The target is a bacterial PemK/MazF family toxin from a type II toxin-antitoxin system.

Target sequence: MFGEVFICQFPFTSGTGSKIRPALVLFDLQQDAVICRVTSVSRTGMLDVTLHDWQAAGLLKPSVARLDRLVTAEKTIFLRRLGVLSATDLAAVRQAWNQHMTL

Starting minibinder: SLNMTLGELMPEARRLFEKLDISGEVAARVVRRVEAFRGDPEAMRREAARYVMVLRAIDEEERRQ

This is the structural model for those sequences.
């Protein structure tokens, strides 16, 4: 499931209502997944990965994966599958993760 | 979930295409994908609702920036 893009329903912290957002799956933990946010807002930080093939992945605007907006969640929040990142964009995500997400 | 008919969903999608500067190619592809379910009105409605959900998510996020 790594590299798949979903639209997800995140509950508000208040426990009432929710936000609907696209997300990229980073790690499939079977009942859970580690996901990061995907945004159409322009960003150029070192943890922001430009998705060059966003249309093929099922997104509707040029988009960026935000590796610093990381969430572990139950897959019950996944509403619809939008698609999967291209091999080029997956490689860029992997490279950014391996270069910057170290302790 | 959206409680809207297909006749309400498509005008909302078209409004959001313009508001969010969705390219004509992407907008046309969305319309074609909904129309691919011709003959199954509930499938058409579900597919259109999916796109409106995505478009509204973009709209909300861009407003928050």
């Amino acid at each position: 499931m790594f590299g798949e893009v979903f639209i997800c329903q995140f509950p508000f912290t208040s426990g009432t209502g929710s936000k609907i957002r696209p997300a990229l799956v980073l790690f499939d933990l079977q009942q859970d997944a580690v996901i990061c946010r995907v945004t159409s807002v322009s960003r150029t930080g070192m943890l922001d990965v430009t998705l060059h093939d966003w249309q093929a992945a099922g997104l509707l605007k040029p988009s960026v994966a935000r590796l610093d907006r990381l969430v572990t969640a139950e897959k019950t929040i996944f509403l619809r599958r939008l698609g999967v990142l291209s091999a080029t964009d997956l490689a860029a995500v992997r490279q950014a993760w391996n270069q910057h997400m170290t302790l | 979930s959206l409680n809207m008919t297909l006749g309400e969903l498509m005008p909302e999608a078209r409004r959001l295409f313009e508001k969010l500067d969705i390219s004509g190619e992407v907008a046309a592809r969305v319309v074609r994908r909904v129309e691919a379910f011709r003959g199954d009105p509930e499938a058409m409605r579900r597919e259109a609702a999916r796109y409106v959900m995505v478009l509204r998510a973009i709209d909300e996020e861009e407003r928050r920036q």

All structures and binding effects described here came from computation, not from experiment.

## Step 1: A57V

A57V ranked about level with the starting design, which remained the template, the best design so far and the basis for each new mutation. In binder helix 3, Ala57 had only grazed target Ile20 and Arg21, whereas valine rested against Ile20. That gain may have been offset elsewhere: binder Glu60 lost its salt bridge to target Arg21, and binder Glu62 its hydrogen bond to target Ser40.

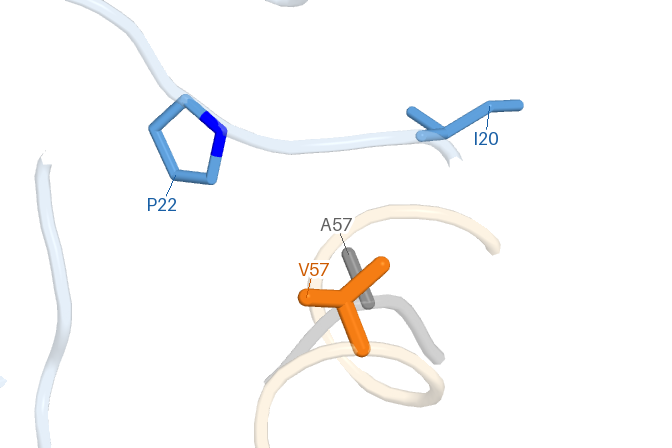
A57V, with the old side chain in gray, the new one in orange, and target Ile20 and Pro22 in blue. Dashes in these pictures mark polar contacts in a single prediction; the description keeps to bonds found in a majority of the models.

## Step 2: E18R

E18R left predicted binding essentially unchanged. Neither side chain at this helix 1 position made lasting contact with the target, which probably explains why reversing the charge mattered so little.

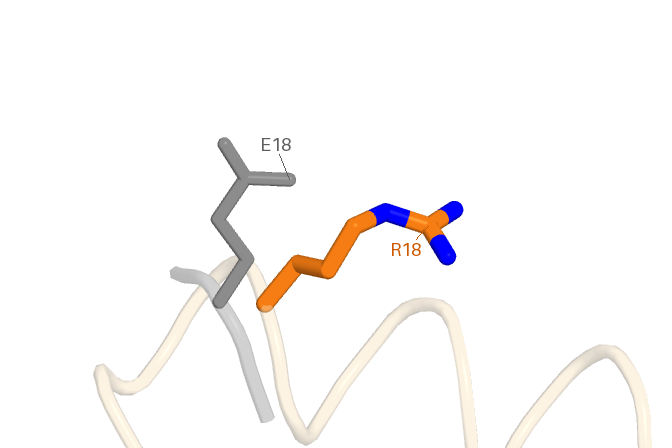
E18R, with no target residue near enough to draw.

## Step 3: V26I+Q65W

V26I+Q65W was expected to hurt. In helix 2, Ile26 met target Trp54, Gln55 and Leu60 as valine had, and the binder's terminal Trp65 kept glutamine's contact with target Val41. These unchanged partners did not explain the decline or show which mutation caused it.

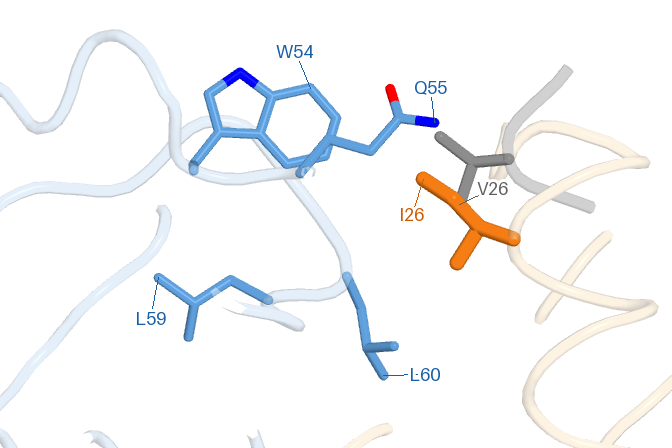
V26I beside target Trp54, Gln55, Leu59 and Leu60.

## Step 4: E60Y

E60Y ranked lower than the template. This helix 3 position exchanged its salt bridge with target Arg21 for packing against target Phe12 and Lys19. An uncharged ring apparently suited this basic patch less well than a carboxylate did.

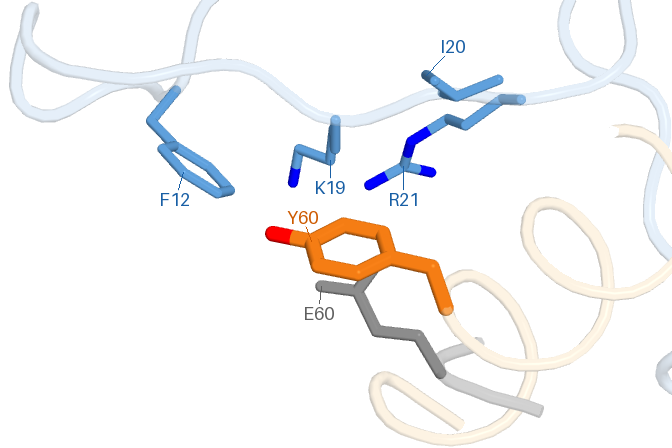
E60Y with target Phe12, Lys19, Ile20 and Arg21.

## Step 5: L20G+R46E

L20G+R46E was predicted to diminish binding sharply. Leu20 in helix 1 had formed a backbone hydrogen bond to target Lys61, while Arg46 in helix 3 had brushed target Arg80. The variant could not be placed reliably on the target. Glycine can still make backbone hydrogen bonds but may have loosened the helix, although either mutation could have been responsible.

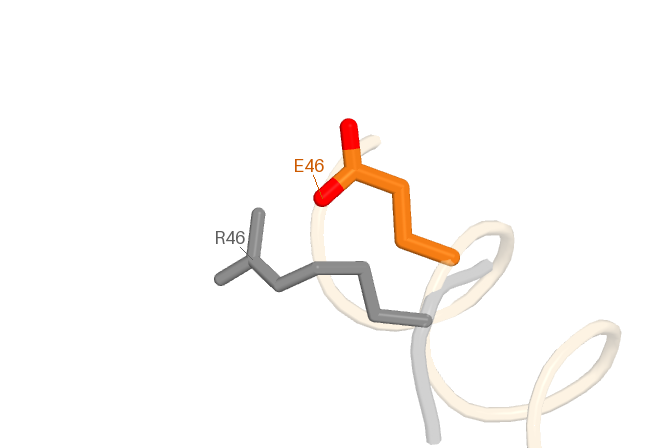
R46E, overlaid on the template's pose, with no target residue close enough to show.

## Step 6: R46W+E60S

With R46W+E60S, the design ranked lower. Neither new side chain engaged the target steadily, so a faint contact with target Arg80 and the salt bridge to target Arg21 both disappeared. Losing the acid was a plausible cause, as in step 4, but tryptophan may have contributed.

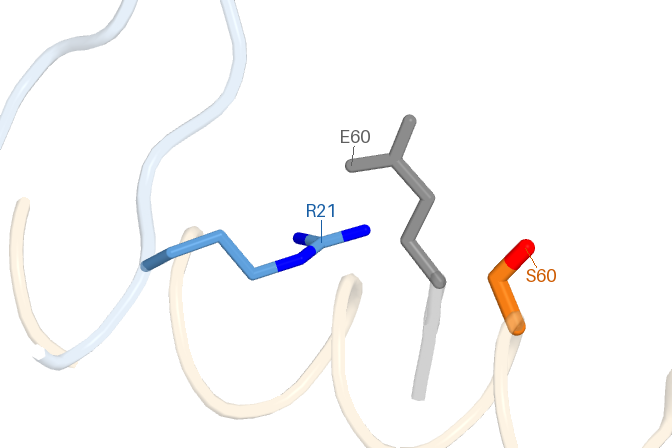
E60S near target Arg21.

## Step 7: V30A+E60T

V30A+E60T was expected to hurt badly. Val30 in helix 2 had lightly touched target Leu60, and binder Glu60 had paired with target Arg21. The new complex was too uncertain to read, leaving the smaller hydrophobic side chain and the missing charge as possible causes.

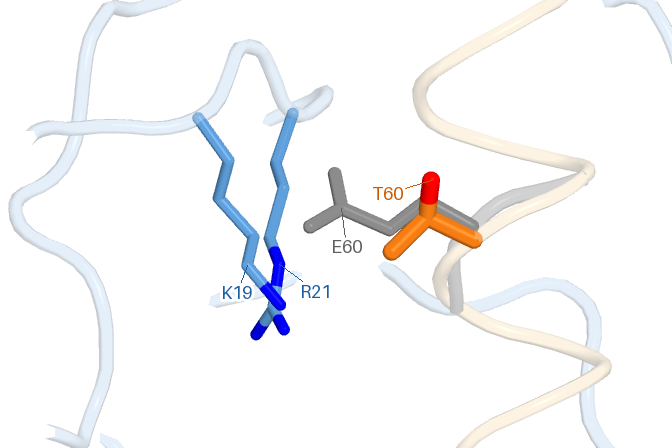
E60T beside target Lys19 and Arg21.

## Step 8: L20E+L55I

L20E+L55I ranked far lower. In the template, Leu20 had its backbone hydrogen bond to target Lys61, and Leu55 in helix 3 lay against target Leu60. No dependable binding mode emerged for the variant. Both replacements of Leu20 had now accompanied large declines, but neither was tested alone.

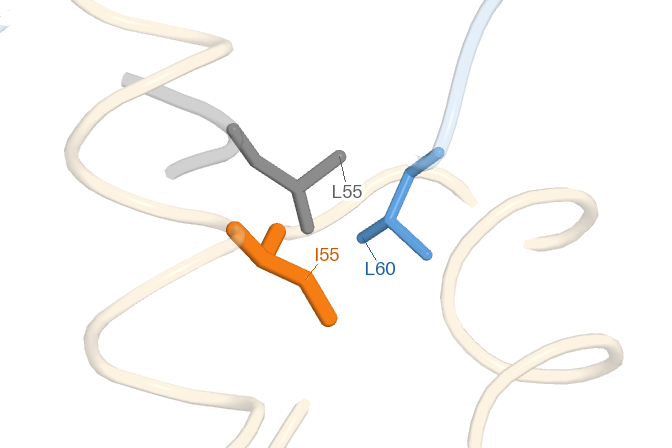
L55I next to target Leu60.

## Step 9: I22H+E61N

I22H+E61N was predicted to diminish binding greatly. Ile22, in the loop after helix 1, had nestled against target Leu60 and Lys61, while Glu61 in helix 3 had touched and hydrogen-bonded to target Thr39. The variant's placement was unresolved. Histidine's polarity beside a leucine, asparagine's shorter reach, or both could have been costly.

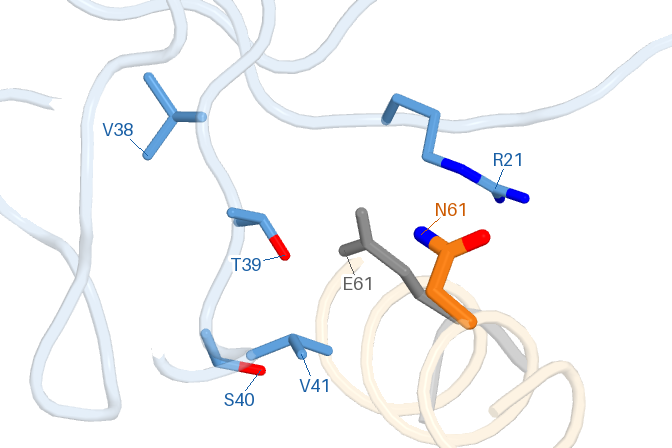
E61N, overlaid on the template's pose, with target Arg21, Thr39, Ser40 and Val41.

## Step 10: E62G

E62G was expected to hurt. Near the end of helix 3, Glu62 had supplied a hydrogen bond to target Ser40 and a salt bridge to target Lys61. Glycine offered neither, and a new bridge from binder Glu60 to target Lys19 apparently did not compensate.

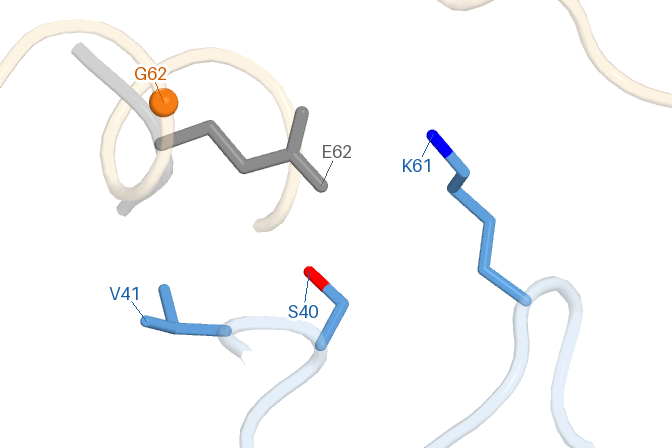
E62G with target Ser40, Val41 and Lys61.

## Step 11: R29N

The ranking held steady with R29N, so it was not adopted. Arg29 in helix 2 had leaned on target Gln55, which the shorter asparagine scarcely reached. Other contacts may have made up the difference: binder Arg50 hydrogen-bonded to the backbone of target Leu82, and binder Met53 and Arg64 met target Leu79 and Lys19, respectively.

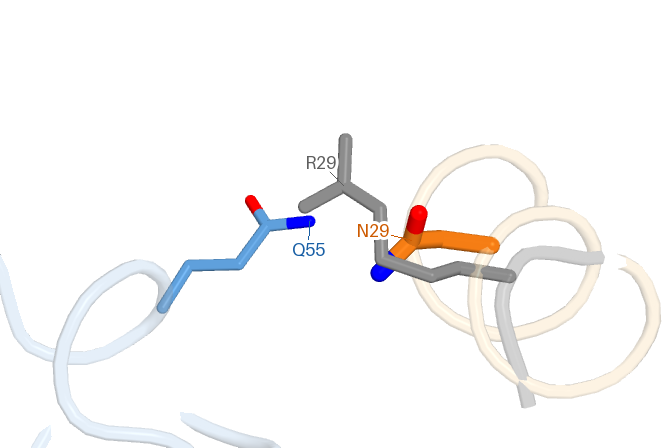
R29N near target Gln55.

## Step 12: A57R

A57R ranked far lower than the template. Alanine had sat just within reach of target Ile20 and Arg21, and the arginine variant had no trustworthy placement. Since valine was tolerated here, arginine was probably too large, repelled by target Arg21, or both.

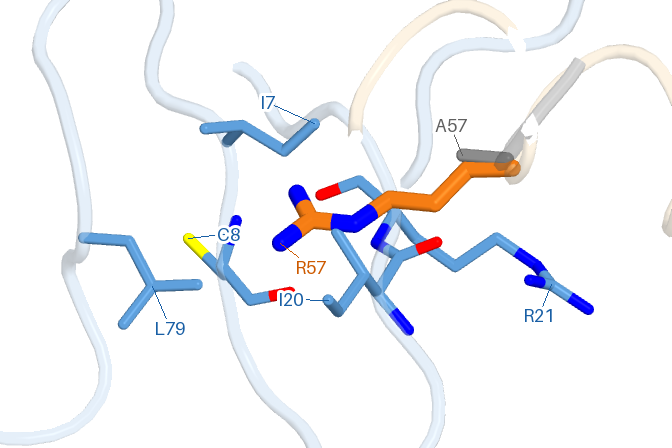
A57R, overlaid on the template's pose, among target Ile7, Ile20, Arg21 and Leu79.

## Step 13: A57D+E60R

A57D+E60R was expected to hurt severely. The new contacts could not be assigned, but the template suggested two possible problems. Asp57 would put a charge beside the target's hydrophobic Ile20, and binder Arg60 would turn attraction to target Arg21 into repulsion.

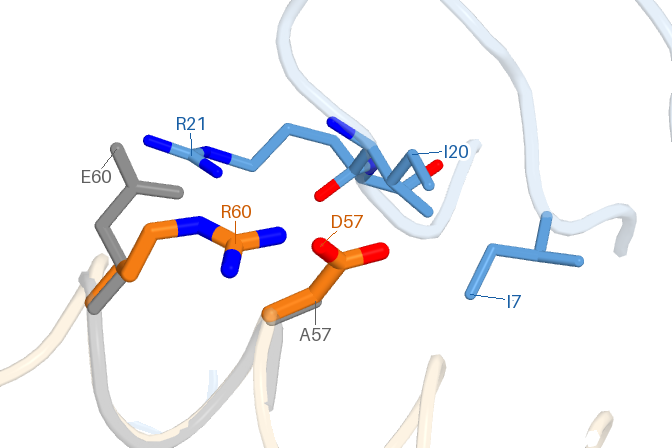
A57D+E60R, overlaid on the template's pose, with target Ile7, Ile20 and Arg21.

## Step 14: V26L

V26L was predicted to diminish binding steeply. Valine had fitted against target Trp54, Gln55 and Leu60, whereas the leucine variant found no convincing position on the target. Together with the isoleucine variant in step 3, this suggested a snug site with little room for an extra carbon.

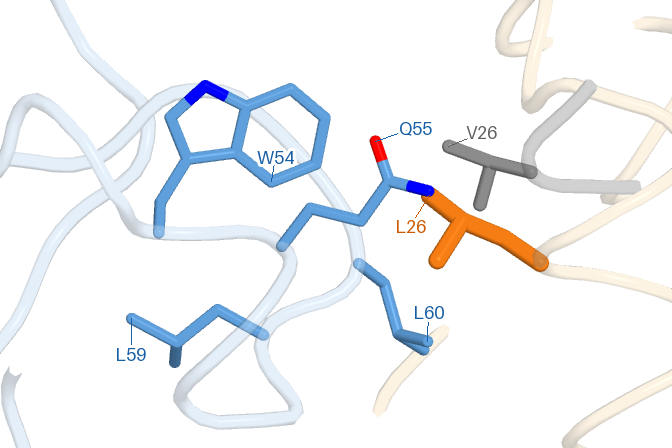
V26L beside target Trp54, Gln55, Leu59 and Leu60.

## Step 15: E62K

With E62K, the design ranked far lower. Its geometry was uncertain, but the acid that had engaged target Ser40 and Lys61 was now a base. Repulsion from that target lysine would explain why reversing the charge cost more than removing it with glycine.

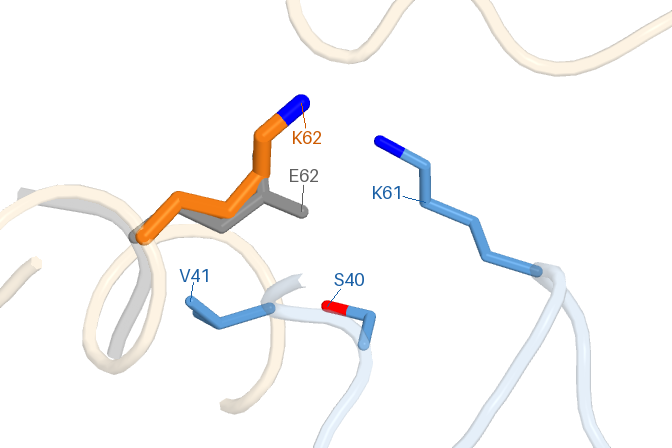
E62K, overlaid on the template's pose, with target Ser40, Val41 and Lys61.

## Step 16: Y51W

Y51W was predicted to boost binding, and the variant became the template. Tyr51 in helix 3 had rested on target Leu60, while the larger tryptophan also reached target Ile7 and Leu82. Binder Glu60 gained a salt bridge to target Lys19, although binder Arg50, Val54 and Ile58 lost their packing against target Arg80, Leu60 and Lys61, respectively. Broader hydrophobic coverage probably helped outweigh those losses.

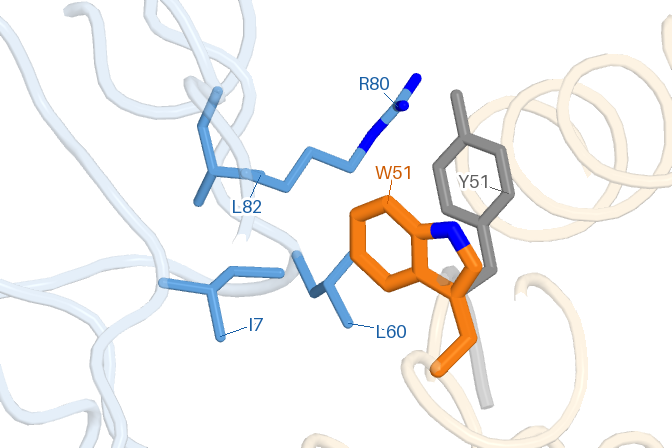
Y51W among target Ile7, Leu60, Arg80 and Leu82.

## Step 17: A27S+R50F

A27S+R50F ranked far higher than the Y51W template, and both mutations were kept. Position 27 in helix 2 had no stable target contact before or after. In helix 3, Arg50 had only skimmed target Leu79, whereas Phe50 settled against target Ile7 and Arg80. Replacing a positive charge with an aromatic ring beside an isoleucine and an arginine was the likelier source of the gain, though it was not tested separately.

Elsewhere, binder Ala57 gained packing against target Ile20, and binder Arg33 no longer sat near the like-charged target Arg80. Binder Glu47 and Trp51 lost their packing against target Arg80 and Ile7, respectively.

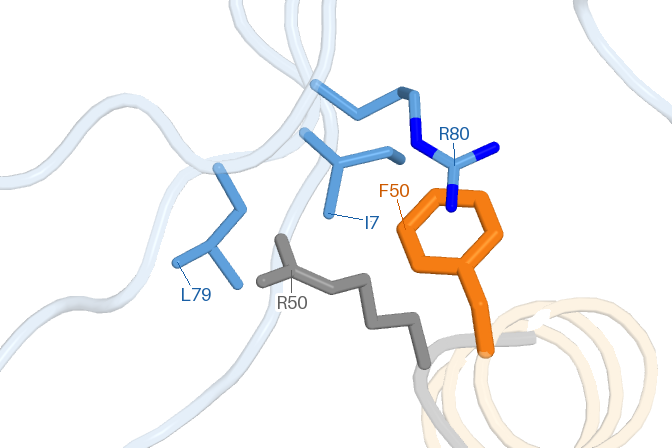
R50F with target Ile7, Leu79 and Arg80.

## What this target wants from a binder

The best design overall carried A27S+R50F+Y51W and ranked far higher than the start, with a confidently predicted interface.

Final sequence: SLNMTLGELMPEARRLFEKLDISGEVSARVVRRVEAFRGDPEAMRREAAFWVMVLRAIDEEERRQ

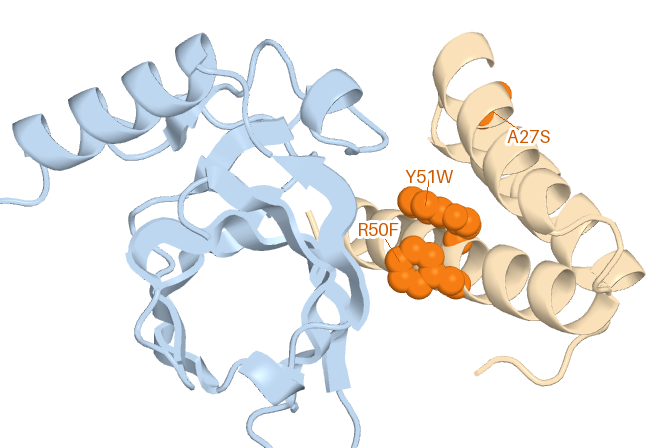
The final complex, with the target in pale blue, the binder in pale orange, and the A27S+R50F+Y51W side chains as orange spheres.

The predictions favored hydrophobic coverage of target Ile7, Leu60 and Leu82. Binder Ile22, Val26, Trp51, Leu55 and Ile58 gathered around Leu60, with Trp51 extending to Leu82, while binder Phe50 and Val54 covered Ile7. Large aromatics suited position 51 and probably 50. Smaller nonpolar side chains suited the apparently tighter sites: valine at 26, and alanine or valine at 57.

Around this core, the models favored acids facing the target's basic residues. In the final design, binder Glu47, Glu61 and Glu62 bridged to target Arg80, Arg21 and Lys61, respectively, and single mutations supported Glu62 most clearly. Binder Glu60 no longer made a salt bridge, yet every earlier variant that replaced it had ranked lower.

The predictions argued against enlarging binder Val26, placing a charge at 57, or removing or reversing the charges at 60 and 62. Binder Leu20 also seemed worth keeping, though that evidence came only from paired mutations.